Editing a nanobody against a Vibrio DNA transformation protein

A leucine projecting from a target helix marked this site, with a stretch of strands alongside. The binder was a 113-residue nanobody. Nothing was measured in a lab: the structures were predicted, and every effect was judged by computation.

Target: MFGGFGLFKDKIMFALVHKEHIYFRFDDASQHTFEPEALIRFTYKKSGSITNTQYFTHESFKSNTALVLEHAQNALIRAEQRKQSSRVSFNEQRIKDLPNMTYNMEIMLKKSGVDSVTALKRLGALQSFVRLKKQFPEIGDKAVLSIQGAISGRHSAVLAKSERSKLLRLVKAI

Starting nanobody: QVQLVESGGGLVQPGRSLRLSCAASGYTGDIIIEAWYRQAPGKQRELVASILGGVYPNYADSVKGRFTISRDNGKNTVYLQMNSLKPEDTAVYYCNVLGKNYWGQGTQVTVSS

Computed backbone of the complex, before any changes:
Amino acid sequence: MFGGFGLFKDKIMFALVHKEHIYFRFDDASQHTFEPEALIRFTYKKSGSITNTQYFTHESFKSNTALVLEHAQNALIRAEQRKQSSRVSFNEQRIKDLPNMTYNMEIMLKKSGVDSVTALKRLGALQSFVRLKKQFPEIGDKAVLSIQGAISGRHSAVLAKSERSKLLRLVKAI
Amino acid sequence: QVQLVESGGGLVQPGRSLRLSCAASGYTGDIIIEAWYRQAPGKQRELVASILGGVYPNYADSVKGRFTISRDNGKNTVYLQMNSLKPEDTAVYYCNVLGKNYWGQGTQVTVSS
């Protein structure tokens, strides 16, 4: 089923398409002029609970092509700014503060020799997961998707289907 | 440094088709957002179509169902297939690479009986 996919610039997602609706990332109200109740948030189910994203659509996106283009332009600019800010602040950022990451995951990664955001990004998702699995054999294969999302600043649910499938295949071959 | 070259315009009768091309050169990064605009004499430039990420197209209501925007990733070229042309489609057509504020010289499309 064609359920959805992300739109990317250099692996940074700036928009999401789901069931033919375009969703843009809004981190605060200054980034748009819509009434809060008129925005429709993209959500998905994770471990039996609903996870809210910062991706939103609006009824006008169906018929107002100029407005869609304006928001796409601004979302792309904001995505590039987020990428640059991440680079500038890498020394102060902890693994637990990345998307999909928790305090417990940070501890487990550190015990596995992945002790910084820099190390996590250098190793990549597969090699970080290999180290994690060696130390914690009970960890599920889907953790590789969480790590890939964390490295690229995305929720794991919005990873491209081909990227998800490739990573899961590689992990199962361990 | 970025150059945009539109081509494919011409004089055609109503009901006929044209395919416009926009070739981008001098750009070293990915081109993510492309659009076609048009400007008729005495009117403001208006958005005709856009394509986001090479896969998500949007169309103005006046051309929906008749025009198709597409991208050839291998040639760094965006196309506008214009079918069932009407006299109201007469304009200079411009492509634009969004995220970069560059415009070409445009290509004239004239639809006349």
């Amino acid at each position: 089923m064609f359920g959805g996919f992300g739109l990317f610039k250099d692996k940074i997602m700036f928009a999401l398409v789901h069931k033919e609706h375009i969703y843009f990332r809004f981190d605060d109200a200054s980034q748009h002029t819509f009434e809060p109740e008129a925005l429709i948030r993209f959500t998905y189910k994770k471990s039996g609970s609903i996870t809210n994203t910062q991706y939103f659509t609006h009824e006008s996106f169906k018929s107002n092509t100029a407005l869609v283009l304006e928001h796409a332009q601004n979302a792309l600019i904001r995505a590039e700014q987020r990428k640059q800010s991440s680079r500038v602040s890498f020394n102060e950022q902890r693994i637990k503060d990345l998307p999909n990451m928790t305090y417990n995951m940070e501890i487990m990664l550190k015990k596995s020799g992945v002790d910084s955001v820099t190390a996590l990004k250098r190793l990549g998702a597969l090699q970080s997961f290999v180290r994690l699995k060696k130390q914690f054999p009970e960890i599920g294969d889907k953790a590789v998707l969480s790590i890939q999302g964390a490295i690229s600043g995305r929720h794991s649910a919005v990873l491209a289907k081909s990227e998800r499938s490739k990573l899961l295949r590689l992990v199962k071959a361990i | 440094q970025v150059q945009l070259v539109e081509s494919g315009g011409g004089l055609v009768q109503p009901g006929r088709s044209l395919r416009l091309s926009c070739a981008a050169s001098g750009y070293t990064g990915d081109i993510i957002i492309e659009a076609w605009y048009r400007q008729a004499p005495g009117k403001q430039r208006e958005l005709v179509a856009s394509i986001l990420g090479g896969v998500y197209p949007n169309y103005a209501d006046s051309v929906k169902g008749r025009f198709t925007i597409s991208r050839d990733n291998g040639k760094n070229t965006v196309y506008l297939q214009m079918n069932s042309l009407k006299p109201e489609d007469t304009a200079v057509y411009y492509c634009n690479v969004l995220g970069k504020n560059y415009w070409g010289q445009g290509t004239q499309v004239t639809v006349s009986s």

That leucine was target L69. Numbering ran sequentially along each chain, without an antibody scheme. All edits were to the nanobody, and each variant was compared with the baseline, the best design up to then.

A35K replaced a CDR1 alanine that only grazed target L69. Predicted affinity decreased sharply. The model could not place the variant reliably, perhaps because a long, charged lysine fitted poorly beside that leucine.

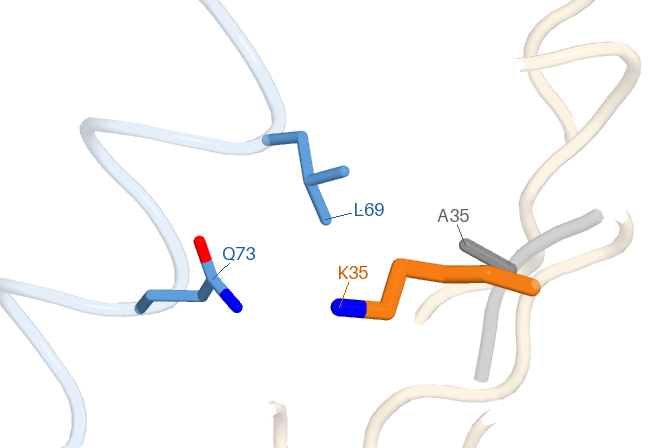
A35K near target L69 and Q73, with the old side chain gray, the new one orange and target residues blue. Dashes in these pictures mark polar contacts in a single prediction; some don't hold up in repeat predictions, and the text doesn't count them.

I32F changed a CDR1 isoleucine resting against target K9 and F14. This decreased predicted affinity. The ring kept K9 but lost F14, and binder V55 left target F5, suggesting that the bulk shifted the fit along the strands.

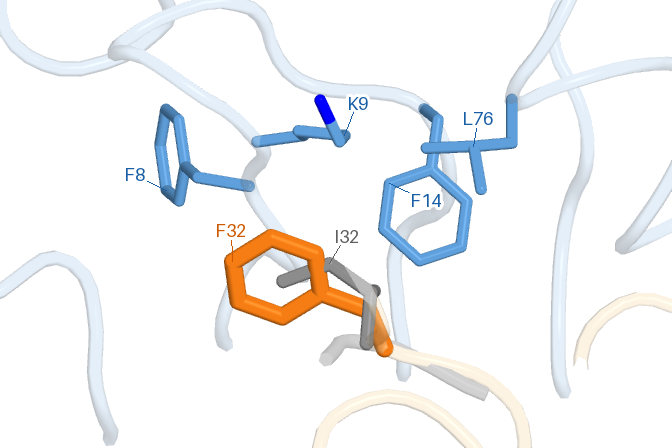
I32F with target F8, K9, F14 and L76.

Y27P, I32L and A35Y came together in CDR1, where Y27 had no steady contact, I32 met target K9 and F14, and A35 grazed L69. Predicted affinity decreased. No dependable pose emerged, leaving the cause unclear.

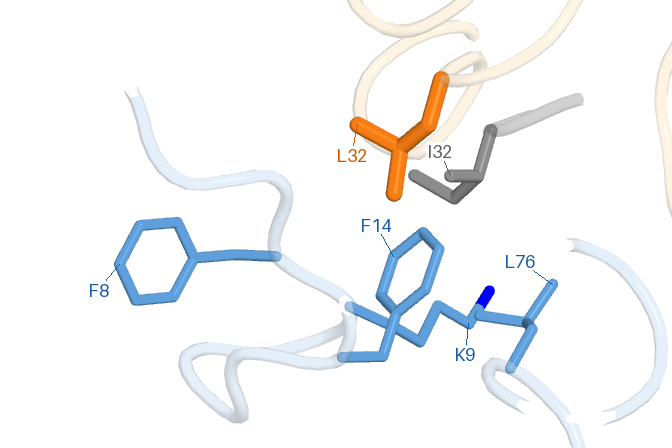
I32L with target F8, K9, F14 and L76.

Y56R replaced a CDR2 tyrosine that lay against target V17 and I22 and hydrogen-bonded to the E20 backbone. A large decrease in predicted affinity followed. The pose became uncertain; arginine was probably a poor substitute for a ring on those nonpolar side chains.

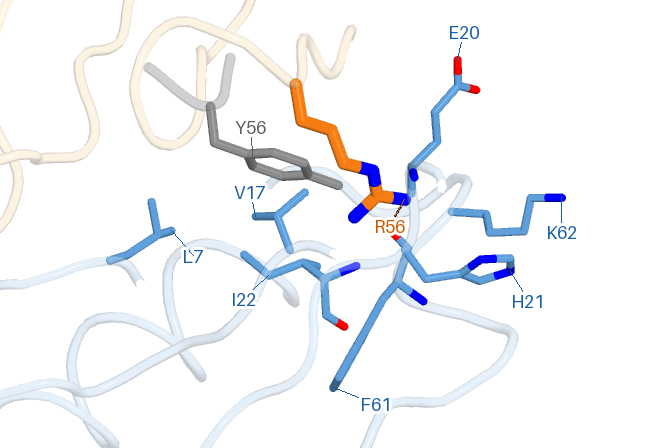
Y56R among target residues including V17, E20 and I22.

N58L altered a CDR2 asparagine touching target T65 and V68. Predicted affinity increased, making this the baseline. Leucine kept both contacts and reached L69, while binder Y59 gained a backbone hydrogen bond to T65. A nonpolar side chain likely suited this greasy helix face better than an amide.

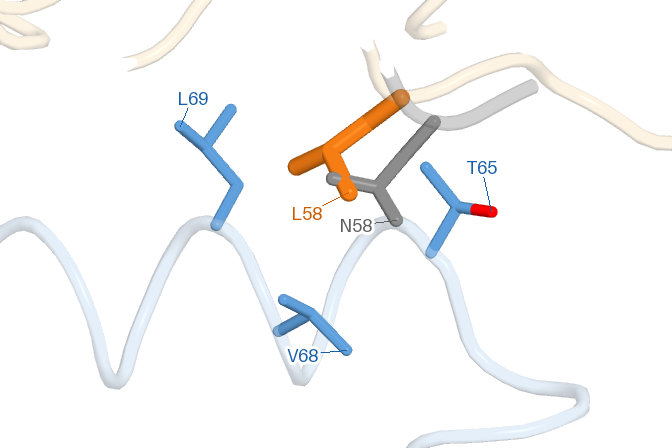
N58L with target T65, V68 and L69.

I33A shortened a CDR1 residue packed against target A72, Q73 and L76. The result was a decrease in predicted affinity. Alanine made no lasting contact, apparently too short to reach the helix, and small rearrangements of binder I32 and L52 did not compensate.

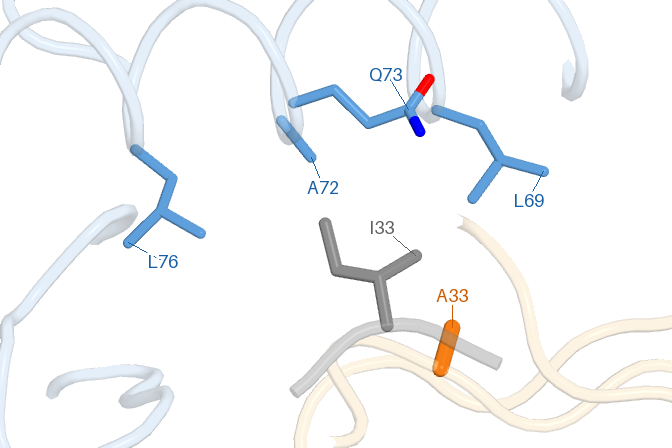
I33A with target L69, A72, Q73 and L76.

The next variant combined D30Y, S50Y and Y56F. D30 in CDR1 sat near the like-charged target D10; in CDR2, S50 touched target L69 and Y56 covered V17 and I22. Predicted affinity decreased. Y30 brushed target K9, F56 kept both packing partners, and Y50 hydrogen-bonded to the T65 and L69 backbones. Binder L58 lost L69, possibly crowded by Y50, though no edit was isolated.

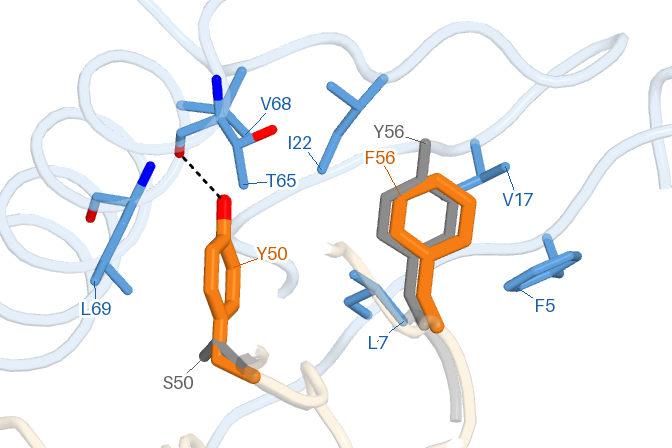
Y56F and S50Y with target residues including V17, I22, T65 and L69.

L98M changed a CDR3 leucine that only skimmed target Q73 and L76. Predicted affinity increased, and the edit joined the baseline. Methionine packed against target K9 and L76, its flexible, unbranched chain probably settling between them more easily.

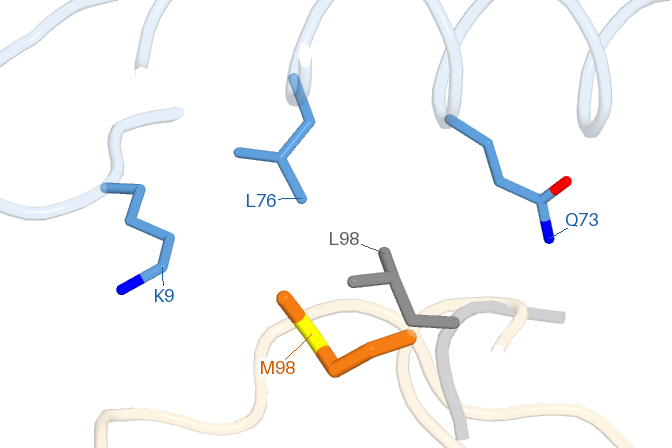
L98M with target K9, Q73 and L76.

L52F enlarged a CDR2 leucine resting on target A72. Predicted affinity decreased steeply. The ring touched target L7, I22, L69 and A72, but binder S50 and L58 lost L69, and I33 lost Q73. It seemed to gain its contacts by displacing its neighbours.

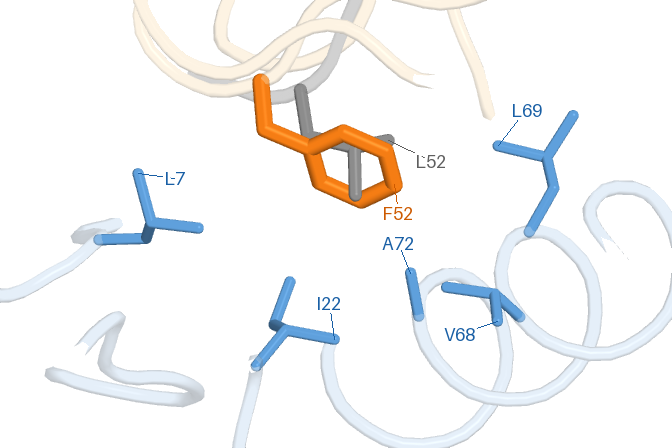
L52F with target L7, I22, V68, L69 and A72.

S50D put an acid where serine had touched target L69. This brought a large decrease in predicted affinity. No trustworthy pose remained, plausibly because burying a carboxylate against leucine cost it water without supplying a partner.

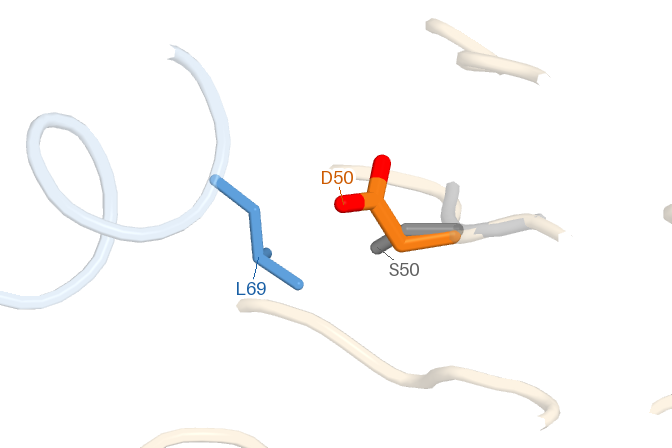
S50D beside target L69, with the variant overlaid on the earlier design's pose.

I33Y swapped the isoleucine on target A72, Q73 and L76 for tyrosine. Predicted affinity decreased greatly. Tyrosine touched only L69, while binder L47 lost target A66, M98 lost L76, and Y56 lost its bond to E20. The large, polar-tipped ring probably disturbed the whole fit.

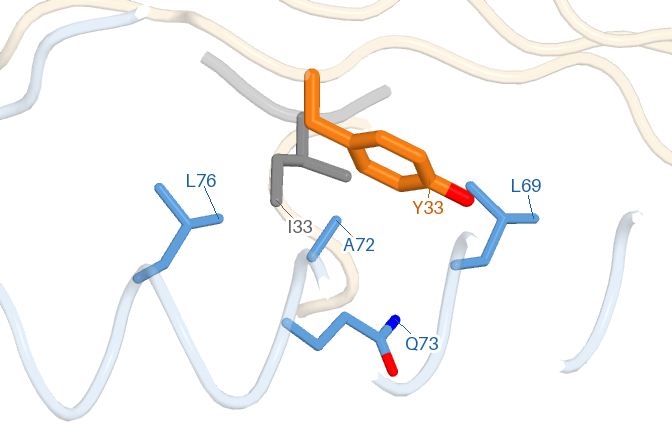
I33Y with target L69, A72, Q73 and L76.

G29D, I32Y and I33F were combined in CDR1. G29 had no regular partner, I32 met target K9 and F14, and I33 met A72, Q73 and L76. Predicted affinity decreased. D29 and Y32 made no steady contacts, while F33 kept the isoleucine's partners and added F14 and L69. Binder V55, Y56 and M98 each lost an interaction, so the paired rings may have shifted the pose.

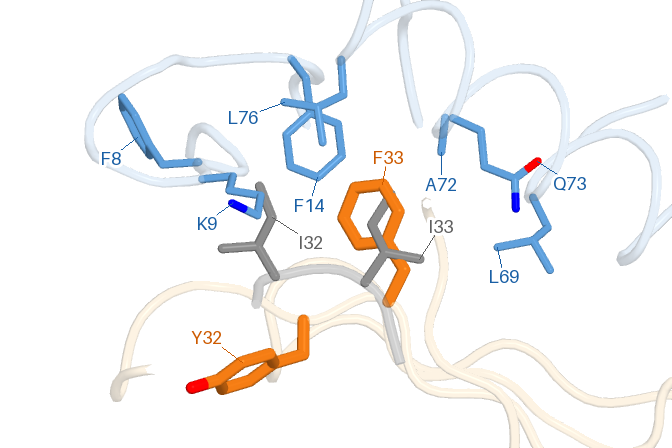
I33F and I32Y with target residues including K9, F14, A72 and L76.

D30E, L52Y and L58E changed the acid near target D10, the leucine on A72, and the leucine on T65, V68 and L69. The variant showed a sharp decrease in predicted affinity. Its placement was unreliable; bulk at 52 and charge at 58 were both plausible causes.

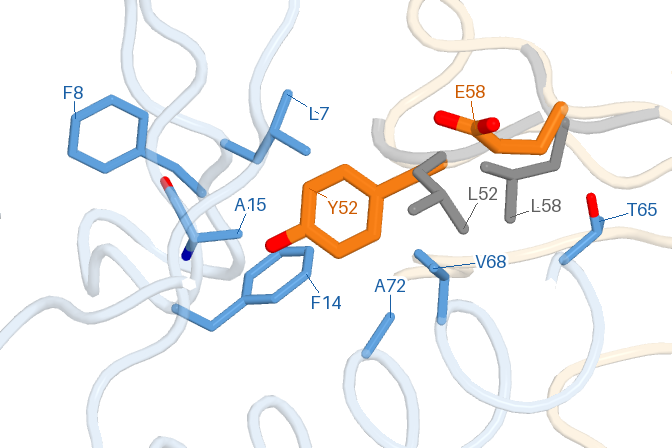
L52Y and L58E, overlaid on the earlier design's pose, with target residues including L7, T65, V68 and A72.

D30S, V55F and M98N replaced the acid near target D10, a CDR2 valine on F5, and the methionine on K9 and L76. Predicted affinity increased, and all three entered the baseline. S30 hydrogen-bonded to target K9, F55 spread over F5, L7 and V17, and N98 kept L76. Binder I32 lost K9, but L52 reached L7 and K100 formed a salt bridge with target E80. Less repulsion and broader nonpolar packing may both have helped, though the credit could not be divided.

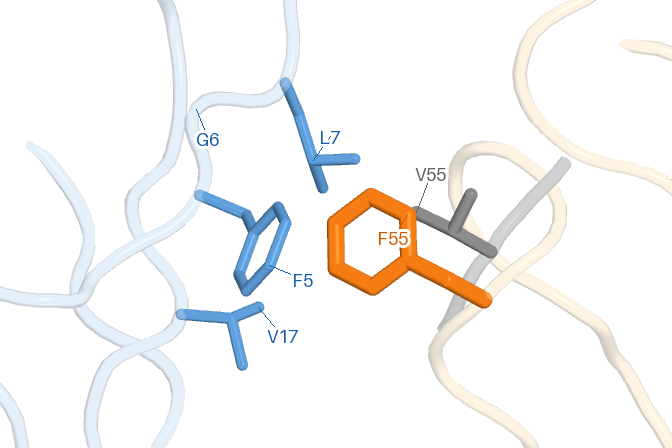
V55F with target F5, G6, L7 and V17.

G53H added a side chain to a CDR2 glycine that lightly touched target L7. Predicted affinity was essentially unchanged, so the baseline stood. Histidine packed on target L7 and F8 and hydrogen-bonded to the F8 backbone, but binder Y56 lost its bond to E20, perhaps cancelling the gain.

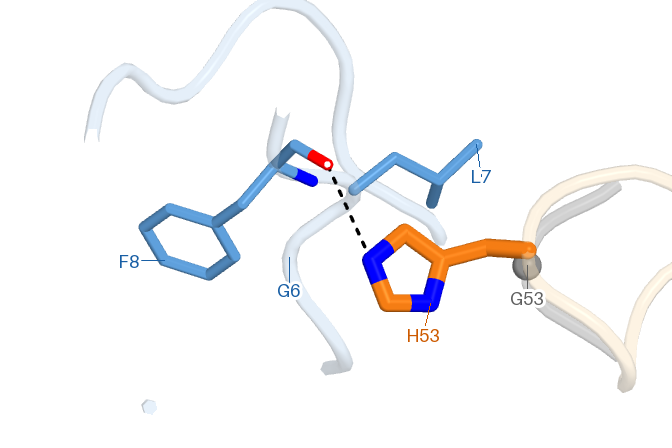
G53H with target G6, L7 and F8.

Y27N, I32F and L52F changed residues that respectively grazed target E80, packed on F14, and lay against L7 and A72. Predicted affinity decreased heavily. The model found no convincing pose, in keeping with the earlier setbacks from each phenylalanine alone, although Y27N could also have contributed.

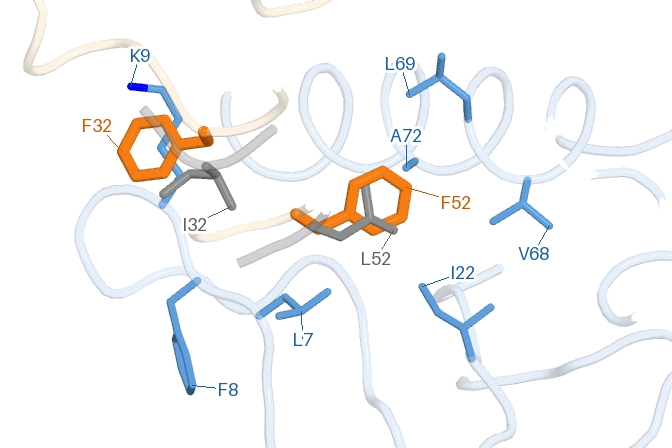
L52F and I32F with target residues including L7, K9, L69 and A72.

The best design carried D30S, V55F, N58L and L98N, the last by way of methionine. Its predicted affinity was far above the start's, and its interface was modelled with confidence.

Final nanobody: QVQLVESGGGLVQPGRSLRLSCAASGYTGSIIIEAWYRQAPGKQRELVASILGGFYPLYADSVKGRFTISRDNGKNTVYLQMNSLKPEDTAVYYCNVNGKNYWGQGTQVTVSS

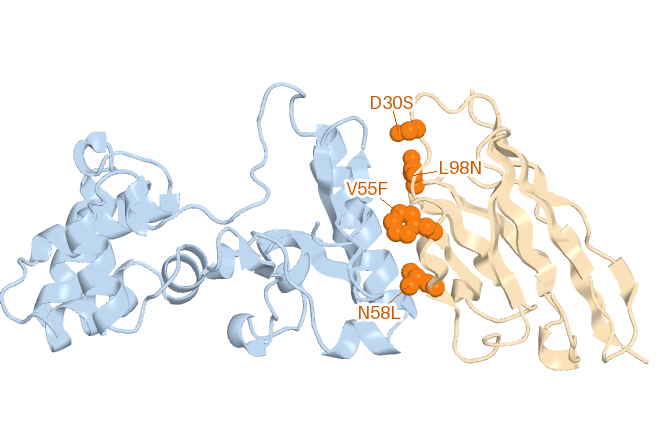
The final complex, with the target pale blue, the binder pale orange and side chains differing from the start as orange spheres.

The predictions favored medium-sized aliphatic side chains along the target helix: binder L47 and L58 around T65 and L69, L52 on A72, and I33 on A72, Q73 and L76, with a small, neutral S50 beside L69. On the strands, they favored I32 against F14 and aromatic rings at binder 55 and 56, covering F5, L7, V17 and I22. Polar contacts completed the best model, with binder S30 bonding to target K9 and K100 pairing with E80, while N98 rested on L76. They argued against charge at binder 35, 50 and 56, and probably 58, against shrinking 33, and against rings at 32, 33 and 52, where any added contacts came at the expense of existing ones.